The target is a META domain-containing protein from Micrococcaceae.

Target sequence: MRGTDATGEVAWLGTDPLTVSSRKANGEWTLFVHTPCNYLQVAVSVQNDVLTQLWRMVSDRGCQEPTDDYQAWTEQLFEQPVQWKLDGDTLTLRNSHATIELKES

Starting binder: GPPTLAELLAEEEGFLSLPEAERERREAALFERMIAAARREGVNVRVMPRPDGSLPAPMEELFEFFRRLAASQ

A model of the two together, with the target as the first chain:
Amino acid sequence: MRGTDATGEVAWLGTDPLTVSSRKANGEWTLFVHTPCNYLQVAVSVQNDVLTQLWRMVSDRGCQEPTDDYQAWTEQLFEQPVQWKLDGDTLTLRNSHATIELKES
Amino acid sequence: GPPTLAELLAEEEGFLSLPEAERERREAALFERMIAAARREGVNVRVMPRPDGSLPAPMEELFEFFRRLAASQ
Repeated sequence: MRGTDATGEVAWLGTDPLTVSSRKANGEWTLFVHTPCNYLQVAVSVQNDVLTQLWRMVSDRGCQEPTDDYQAWTEQLFEQPVQWKLDGDTLTLRNSHATIELKES
Repeated sequence: GPPTLAELLAEEEGFLSLPEAERERREAALFERMIAAARREGVNVRVMPRPDGSLPAPMEELFEFFRRLAASQ
């Protein structure tokens, strides 16, 4: 997987990729995101091609630097509306914080 | 001693089978018990609060969160 932000290429995504899966229940979509050290669950509303965070819950296991920063970086993505595009099995998520490209499993 | 996260997760079917009024009376306490159990087992849980103070999600989704959390340990 690959990603970019204001600093350019986000190198750790190439070696420590995020995994994302989704579930729809009771009219809400939930994203299940595993980061290198922790886990987050994000409920989103979906309007056209935009995800808006309704809530999230996050495991906060103590991790060595730099993986603490990877968790915070990932959470920041969902703190703003996220534009999504699924092209085959490749999911692209984009907003002003970052663009990431990953394979949905 | 206090229940483990696994023991609380095992109560899911019984809890969801309760009448809605009973679920509403018990859900906040059950959620806090699951958070406390996770913390005792070494994992802090951070929750984005809703502005009105209600639970962040329906209990089914909260059980799913803790189930996935337990599986990742």

Every structure and binding outcome we discuss is computed by a prediction model rather than measured.

## Mutant 1: positions 31, 65 and 69

We begin with F31L, F65V and L69R in the binder. Phe31 rests on the target's Met57. Phe65, in the third helix, lies across the target's Tyr39, Gln41, Met57 and Val58, while Leu69 only grazes its Tyr39 and Ser59.

These substitutions sharply reduce predicted affinity relative to the starting design, which remains our reference. The model cannot place the mutant with confidence. Shrinking two aromatic side chains probably leaves gaps around the target's Met57.

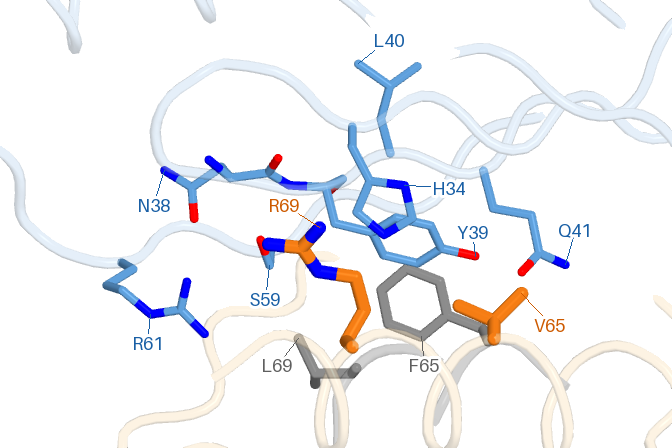
F65V and L69R on the earlier pose near target Tyr39, Gln41 and Ser59, with old side chains gray, new ones orange and target residues blue. In every panel, a dashed line is a polar contact in that particular model; the text goes by what most predictions agree on, which may be fewer bonds.

## Mutant 2: three leucines

Next come F65L, F66L and S72L, all in the third helix. Like Phe65, the binder's Phe66 touches the target's Met57, and Ser72 just reaches the target's Arg61.

The predicted effect on affinity is strongly detrimental, and no reliable complex emerges. Leucine keeps the hydrophobic character but lacks a broad, flat face, so ring shape may matter here.

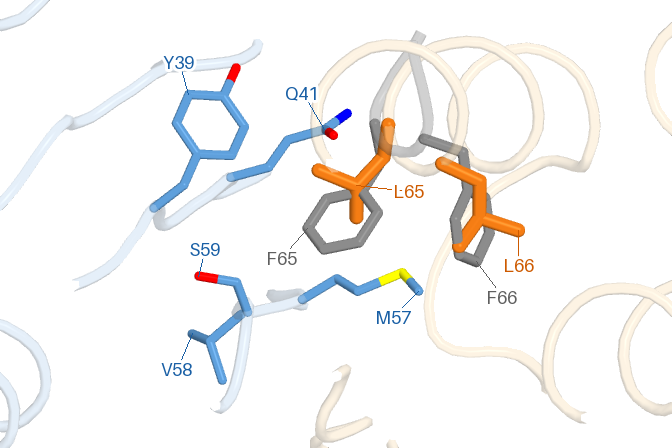
F65L and F66L beside target Tyr39, Gln41 and Met57.

## Mutant 3: two new aromatics

Now take V45W and R68F. Val45, on the binder's strand, brushes the target's Met57 and Val58. Arg68 lies against the target's Phe32 and Tyr39.

After these mutations, the binder is predicted to hold on more loosely than the reference does, and its placement is uncertain. Tryptophan may be too bulky for a valine's place, though we cannot separate the two changes.

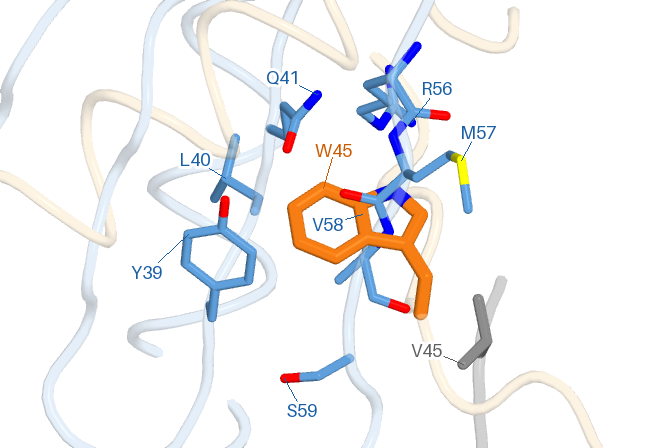
V45W on the earlier pose, near target Met57 and Val58.

## Mutant 4: strand and helix together

This mutant combines M48I, E64R, R68F and L69P. The binder's Met48 touches the target's Gln53 and Trp55 and pairs through its backbone with the target's Arg56. Glu64 and Arg68 both contact the target's Phe32, and Leu69 is peripheral.

Predicted affinity shows a steep decline from the reference, with no trustworthy pose. Proline is a natural suspect because it interrupts a helix's hydrogen bonds. Arg64 could also be repelled by the target's nearby Arg23.

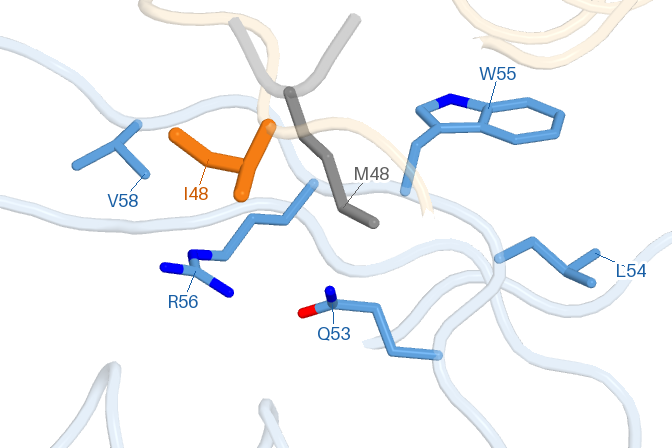
M48I beside target Gln53, Trp55 and Arg56.

## Mutant 5: four close relatives

Here we have E60Q, E64D, F65Y and R68K. The binder's Glu60 skims the target's Arg23, and the other three cover the target's surface around Phe32 and Tyr39.

With these mutations, the complex is expected to form far less readily, and the model settles on no convincing arrangement. Each swap looks mild, but tyrosine's hydroxyl may be awkward to bury where Phe65 fits.

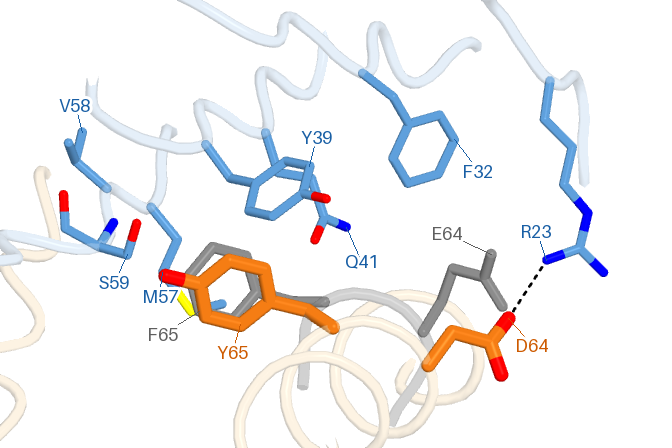
F65Y and E64D near target Arg23, Phe32 and Tyr39.

## Mutant 6: positions 46 and 57

Consider R46I and A57L. The binder's Arg46 pairs with the backbone of the target's Val58 and forms salt bridges to its Asp60 and Glu75. Ala57, in a binder loop, sits against the target's Trp55.

The two substitutions reduce predicted affinity and leave the binding mode unresolved. Isoleucine suits a strand but cannot make salt bridges, a plausible cost. Leucine might also crowd the target's tryptophan.

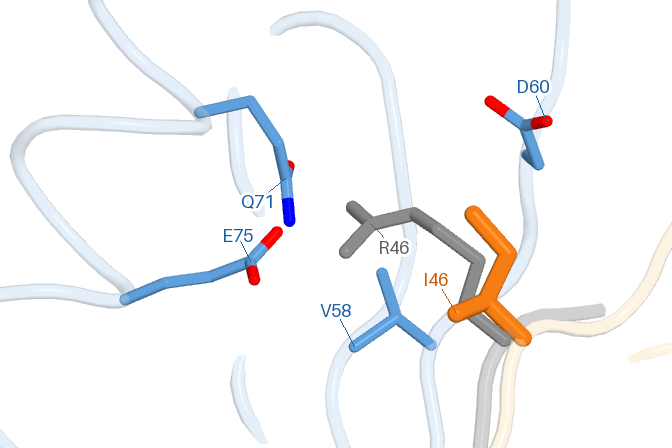
R46I near target Val58, Asp60 and Glu75.

## Mutant 7: three aspartates

E61D, E64D and R68D line one helix face with aspartate. The binder's Glu61 forms a salt bridge with the target's Arg23, while Glu64 and Arg68 lean on the target's Phe32.

No effect on affinity is expected, and we keep the reference. Asp61 preserves the salt bridge and adds contacts with the target's Thr30 and Phe32. Asp64 also pairs with Arg23, while Asp68 scarcely reaches the target. Gains and losses may cancel, and Arg68 appears dispensable in this setting.

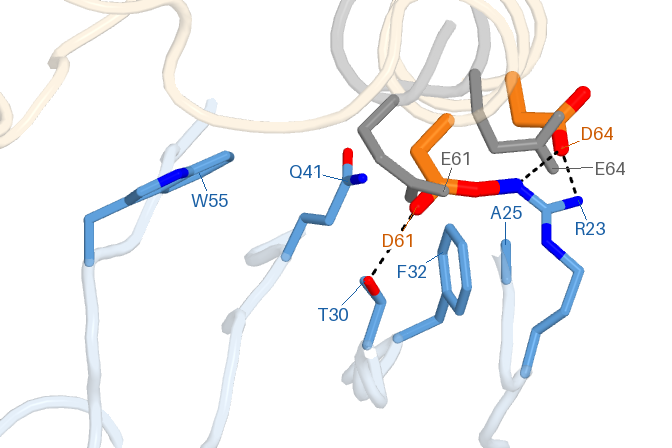
E61D and E64D near target Arg23, Thr30 and Phe32.

## Mutant 8: loop and helix

We turn to P56A, F65Y and R68K. The binder's Pro56 touches the target's Trp55 and hydrogen bonds to it through the backbone. Phe65 and Arg68 both meet the target's Tyr39.

The modelled binder now holds on more loosely than the reference does, without a dependable pose. Alanine may loosen the loop. Tyr65 and Lys68 also appeared together in mutant 5, so either could contribute.

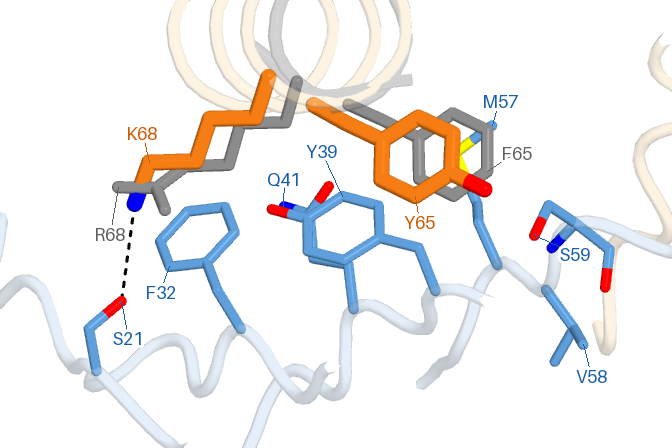
F65Y and R68K beside target Phe32, Tyr39 and Met57.

## Mutant 9: positions 45 and 64

The next pair is V45L and E64Q. The binder's Val45 lightly touches the target's Met57 and Val58, and Glu64 rests on the target's Phe32.

We see a decline in predicted affinity, and the docking is uncertain. Those modest contacts explain little. Perhaps the strand prefers a small, branched valine, or the charge at position 64 matters near the target's Arg23.

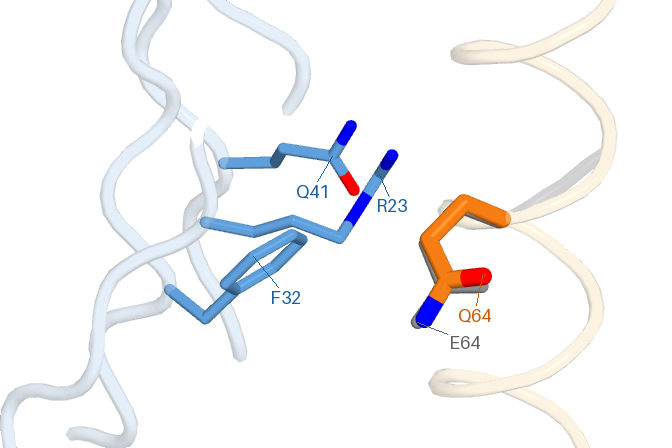
E64Q near target Arg23, Phe32 and Gln41.

## Mutant 10: positions 56, 65 and 68

Now we try P56R, F65I and R68E. The binder's Pro56 contacts the target's Trp55, Phe65 spans the target's Tyr39 and Met57, and Arg68 adjoins its Phe32.

This complex is predicted to form less readily, and no clear pose appears. Valine, leucine, tyrosine and isoleucine at position 65 have now all accompanied losses. That suggests a specific fit for phenylalanine, although none was tested alone.

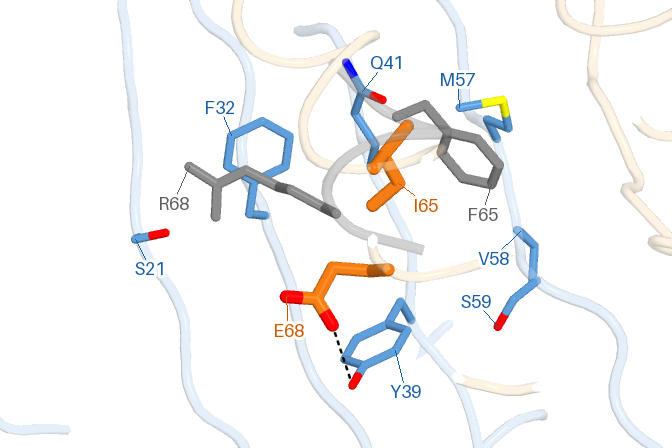
F65I and R68E near target Phe32, Tyr39 and Met57.

## Mutant 11: along the third helix

This one carries E64M, R68K and L69P. The binder's Glu64 and Arg68 share the target's Phe32, and Leu69 makes only glancing contact.

The substitutions reduce predicted affinity, and the model is unsure where the binder sits. As in mutant 4, proline may distort the helix, and position 64 has again lost its negative charge.

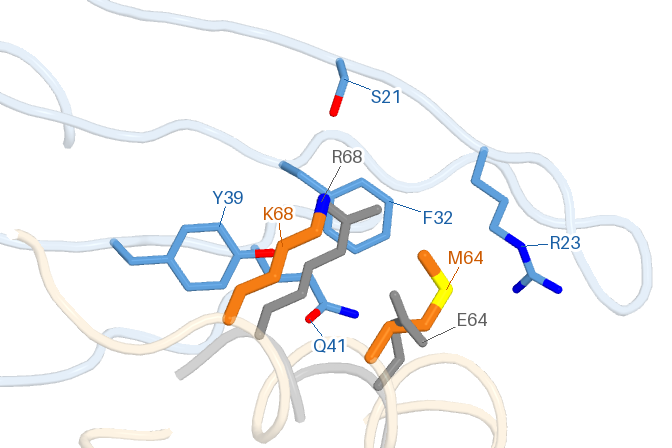
R68K and E64M near target Arg23, Phe32 and Tyr39.

## Mutant 12: positions 50 and 55

R50E and L55F both fall in the loop after the binder's strand. Arg50 lies on the target's Trp55, while Leu55 has no consistent contact.

The predicted effect on affinity is beneficial, so this becomes the reference. Neither new side chain steadily touches the target. Elsewhere, the binder's Pro49 gains contact with the target's Trp55 and Glu61 hydrogen bonds to the target's Gln41, while Met48 leaves the target's Gln53. The contacts give no clear explanation, though the loop may settle differently.

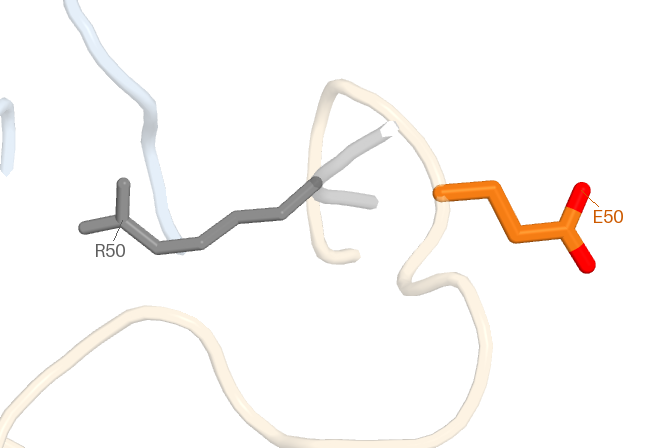
R50E, with the old binder laid onto the new pose and no target residue close enough to draw.

## Mutant 13: the end of the strand

On that background come M48E, P49V and E50F. The binder's Met48 lies along the target's Arg56, Pro49 touches the target's Trp55, and Glu50 has no steady partner.

After these mutations, the binder is predicted to hold on more tightly, and we carry all three forward. Glu48 keeps the backbone pairing and adds a salt bridge to the target's Arg56, though it approaches the target's like-charged Glu75. Val49 makes little contact, but Phe50 spreads over the target's Gln53 through Arg56 and bonds to the backbone of its Leu54. Longer strand pairing, a matched charge and more buried surface probably all help.

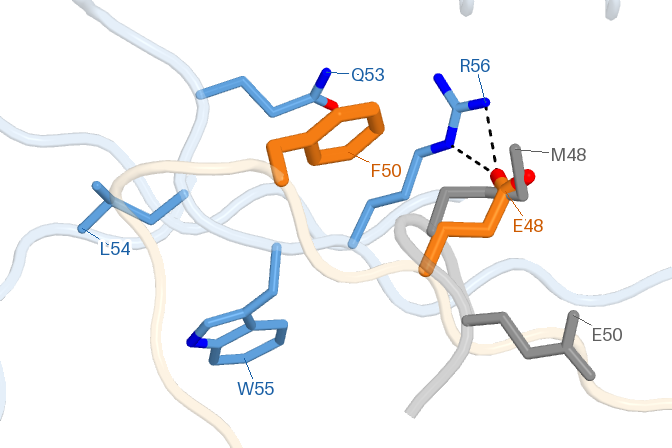
M48E and E50F along target Gln53, Leu54, Trp55 and Arg56.

## Mutant 14: the start of the third helix

Next are P58I, M59Y and E61I. The binder's Pro58 grazes the target's Asn26, and Met59 has no lasting contact. Glu61 forms a salt bridge with the target's Arg23 and hydrogen bonds to its Thr30 and Gln41.

Predicted affinity improves, giving us a new reference. Ile58 settles against the target's Asn26, Ile61 nestles among the target's Arg23, Ala25, Thr30 and Trp55, and Tyr59 stays out of contact. The binder's Glu60 now pairs with Arg23. Hydrophobic packing seems to suit this spot while neighboring acids satisfy the arginine.

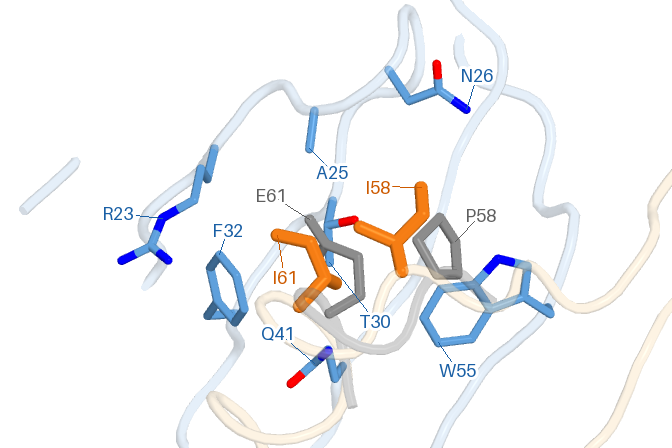
E61I and P58I near target Arg23, Ala25, Asn26 and Thr30.

## Mutant 15: positions 48, 49 and 64

Here the mutations are E48R, V49I and E64H. The binder's Glu48 and Glu64 form salt bridges with the target's Arg56 and Arg23, respectively. Val49 brushes the target's Leu54 and Trp55.

The complex is expected to form far less readily, with no credible pose, so the reference stands. The likely reason is that both salt bridges are removed, and Arg48 would face another positive charge.

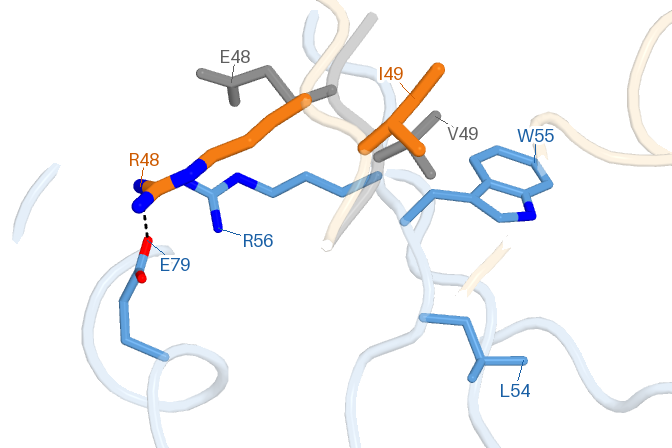
E48R and V49I beside target Leu54, Trp55 and Arg56.

## Mutant 16: four scattered sites

Take E12R, A21E, P51E and R68V. The binder's Glu12, Ala21 and Pro51 make no regular target contact. Arg68 hydrogen bonds to the target's Ser21 and rests on its Phe32 and Tyr39.

These substitutions enhance predicted affinity, and we keep them. Arg12 and Glu21 remain out of contact, and Val68 retains only the target's Tyr39. Glu51 forms a backbone hydrogen bond with the target's Leu54, and the binder's Ser54 gains bonds to the target's Leu54 and Trp55. Replacing proline frees a backbone amide, which may explain the gain, though no mutant isolates it.

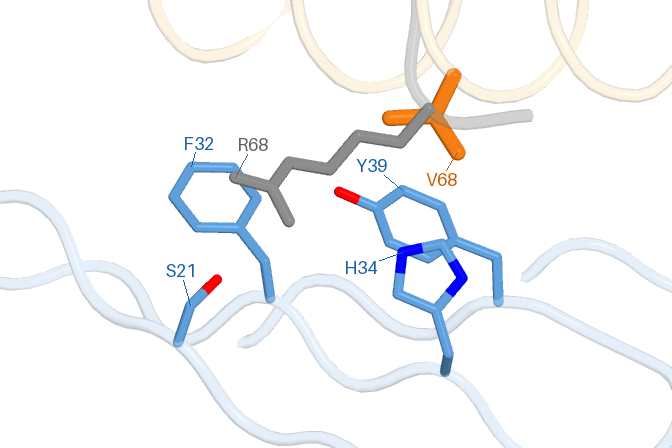
R68V near target Ser21, Phe32 and Tyr39.

## What the target wants

The best design is mutant 16, which accumulates the mutations of mutants 12, 13, 14 and 16. Its modelled interface is confident, and it is predicted to bind far better than the start.

Final binder: GPPTLAELLAEREGFLSLPEEERERREAALFERMIAAARREGVNVRVEVFEDGSFPAIYEILFEFFRVLAASQ

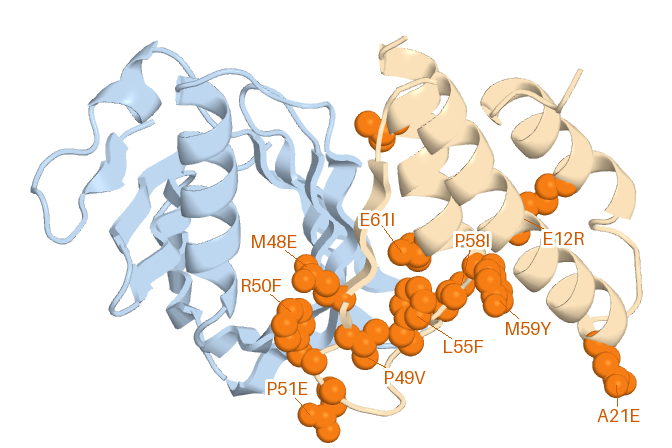
The final complex, target pale blue and binder pale orange, with side chains that differ from the start as orange spheres.

The predictions favor a binder that pairs its backbone, from Asn44 to Glu51, with the target's strand from Asp60 to Leu54. Along that stretch, they favor arginine at binder position 46 for the target's Glu75, an acid at 48 for its Arg56, an aromatic ring at 50, and no proline at 49 or 51.

They also favor hydrophobic cover. The binder's Phe65 spans the target's Tyr39, Gln41 and Met57, with Phe31 and Val47 also against Met57, and Phe55 and Leu62 against the target's Trp55. Isoleucines suit binder positions 58 and 61, an acid at 64 complements the target's Arg23, and a small valine suffices at 68.

The predictions argue against replacing the binder's Phe65, enlarging Val45, putting proline at 69, or facing the target's arginines with positive charges. Since every mutant combines several mutations, each of these preferences remains an inference.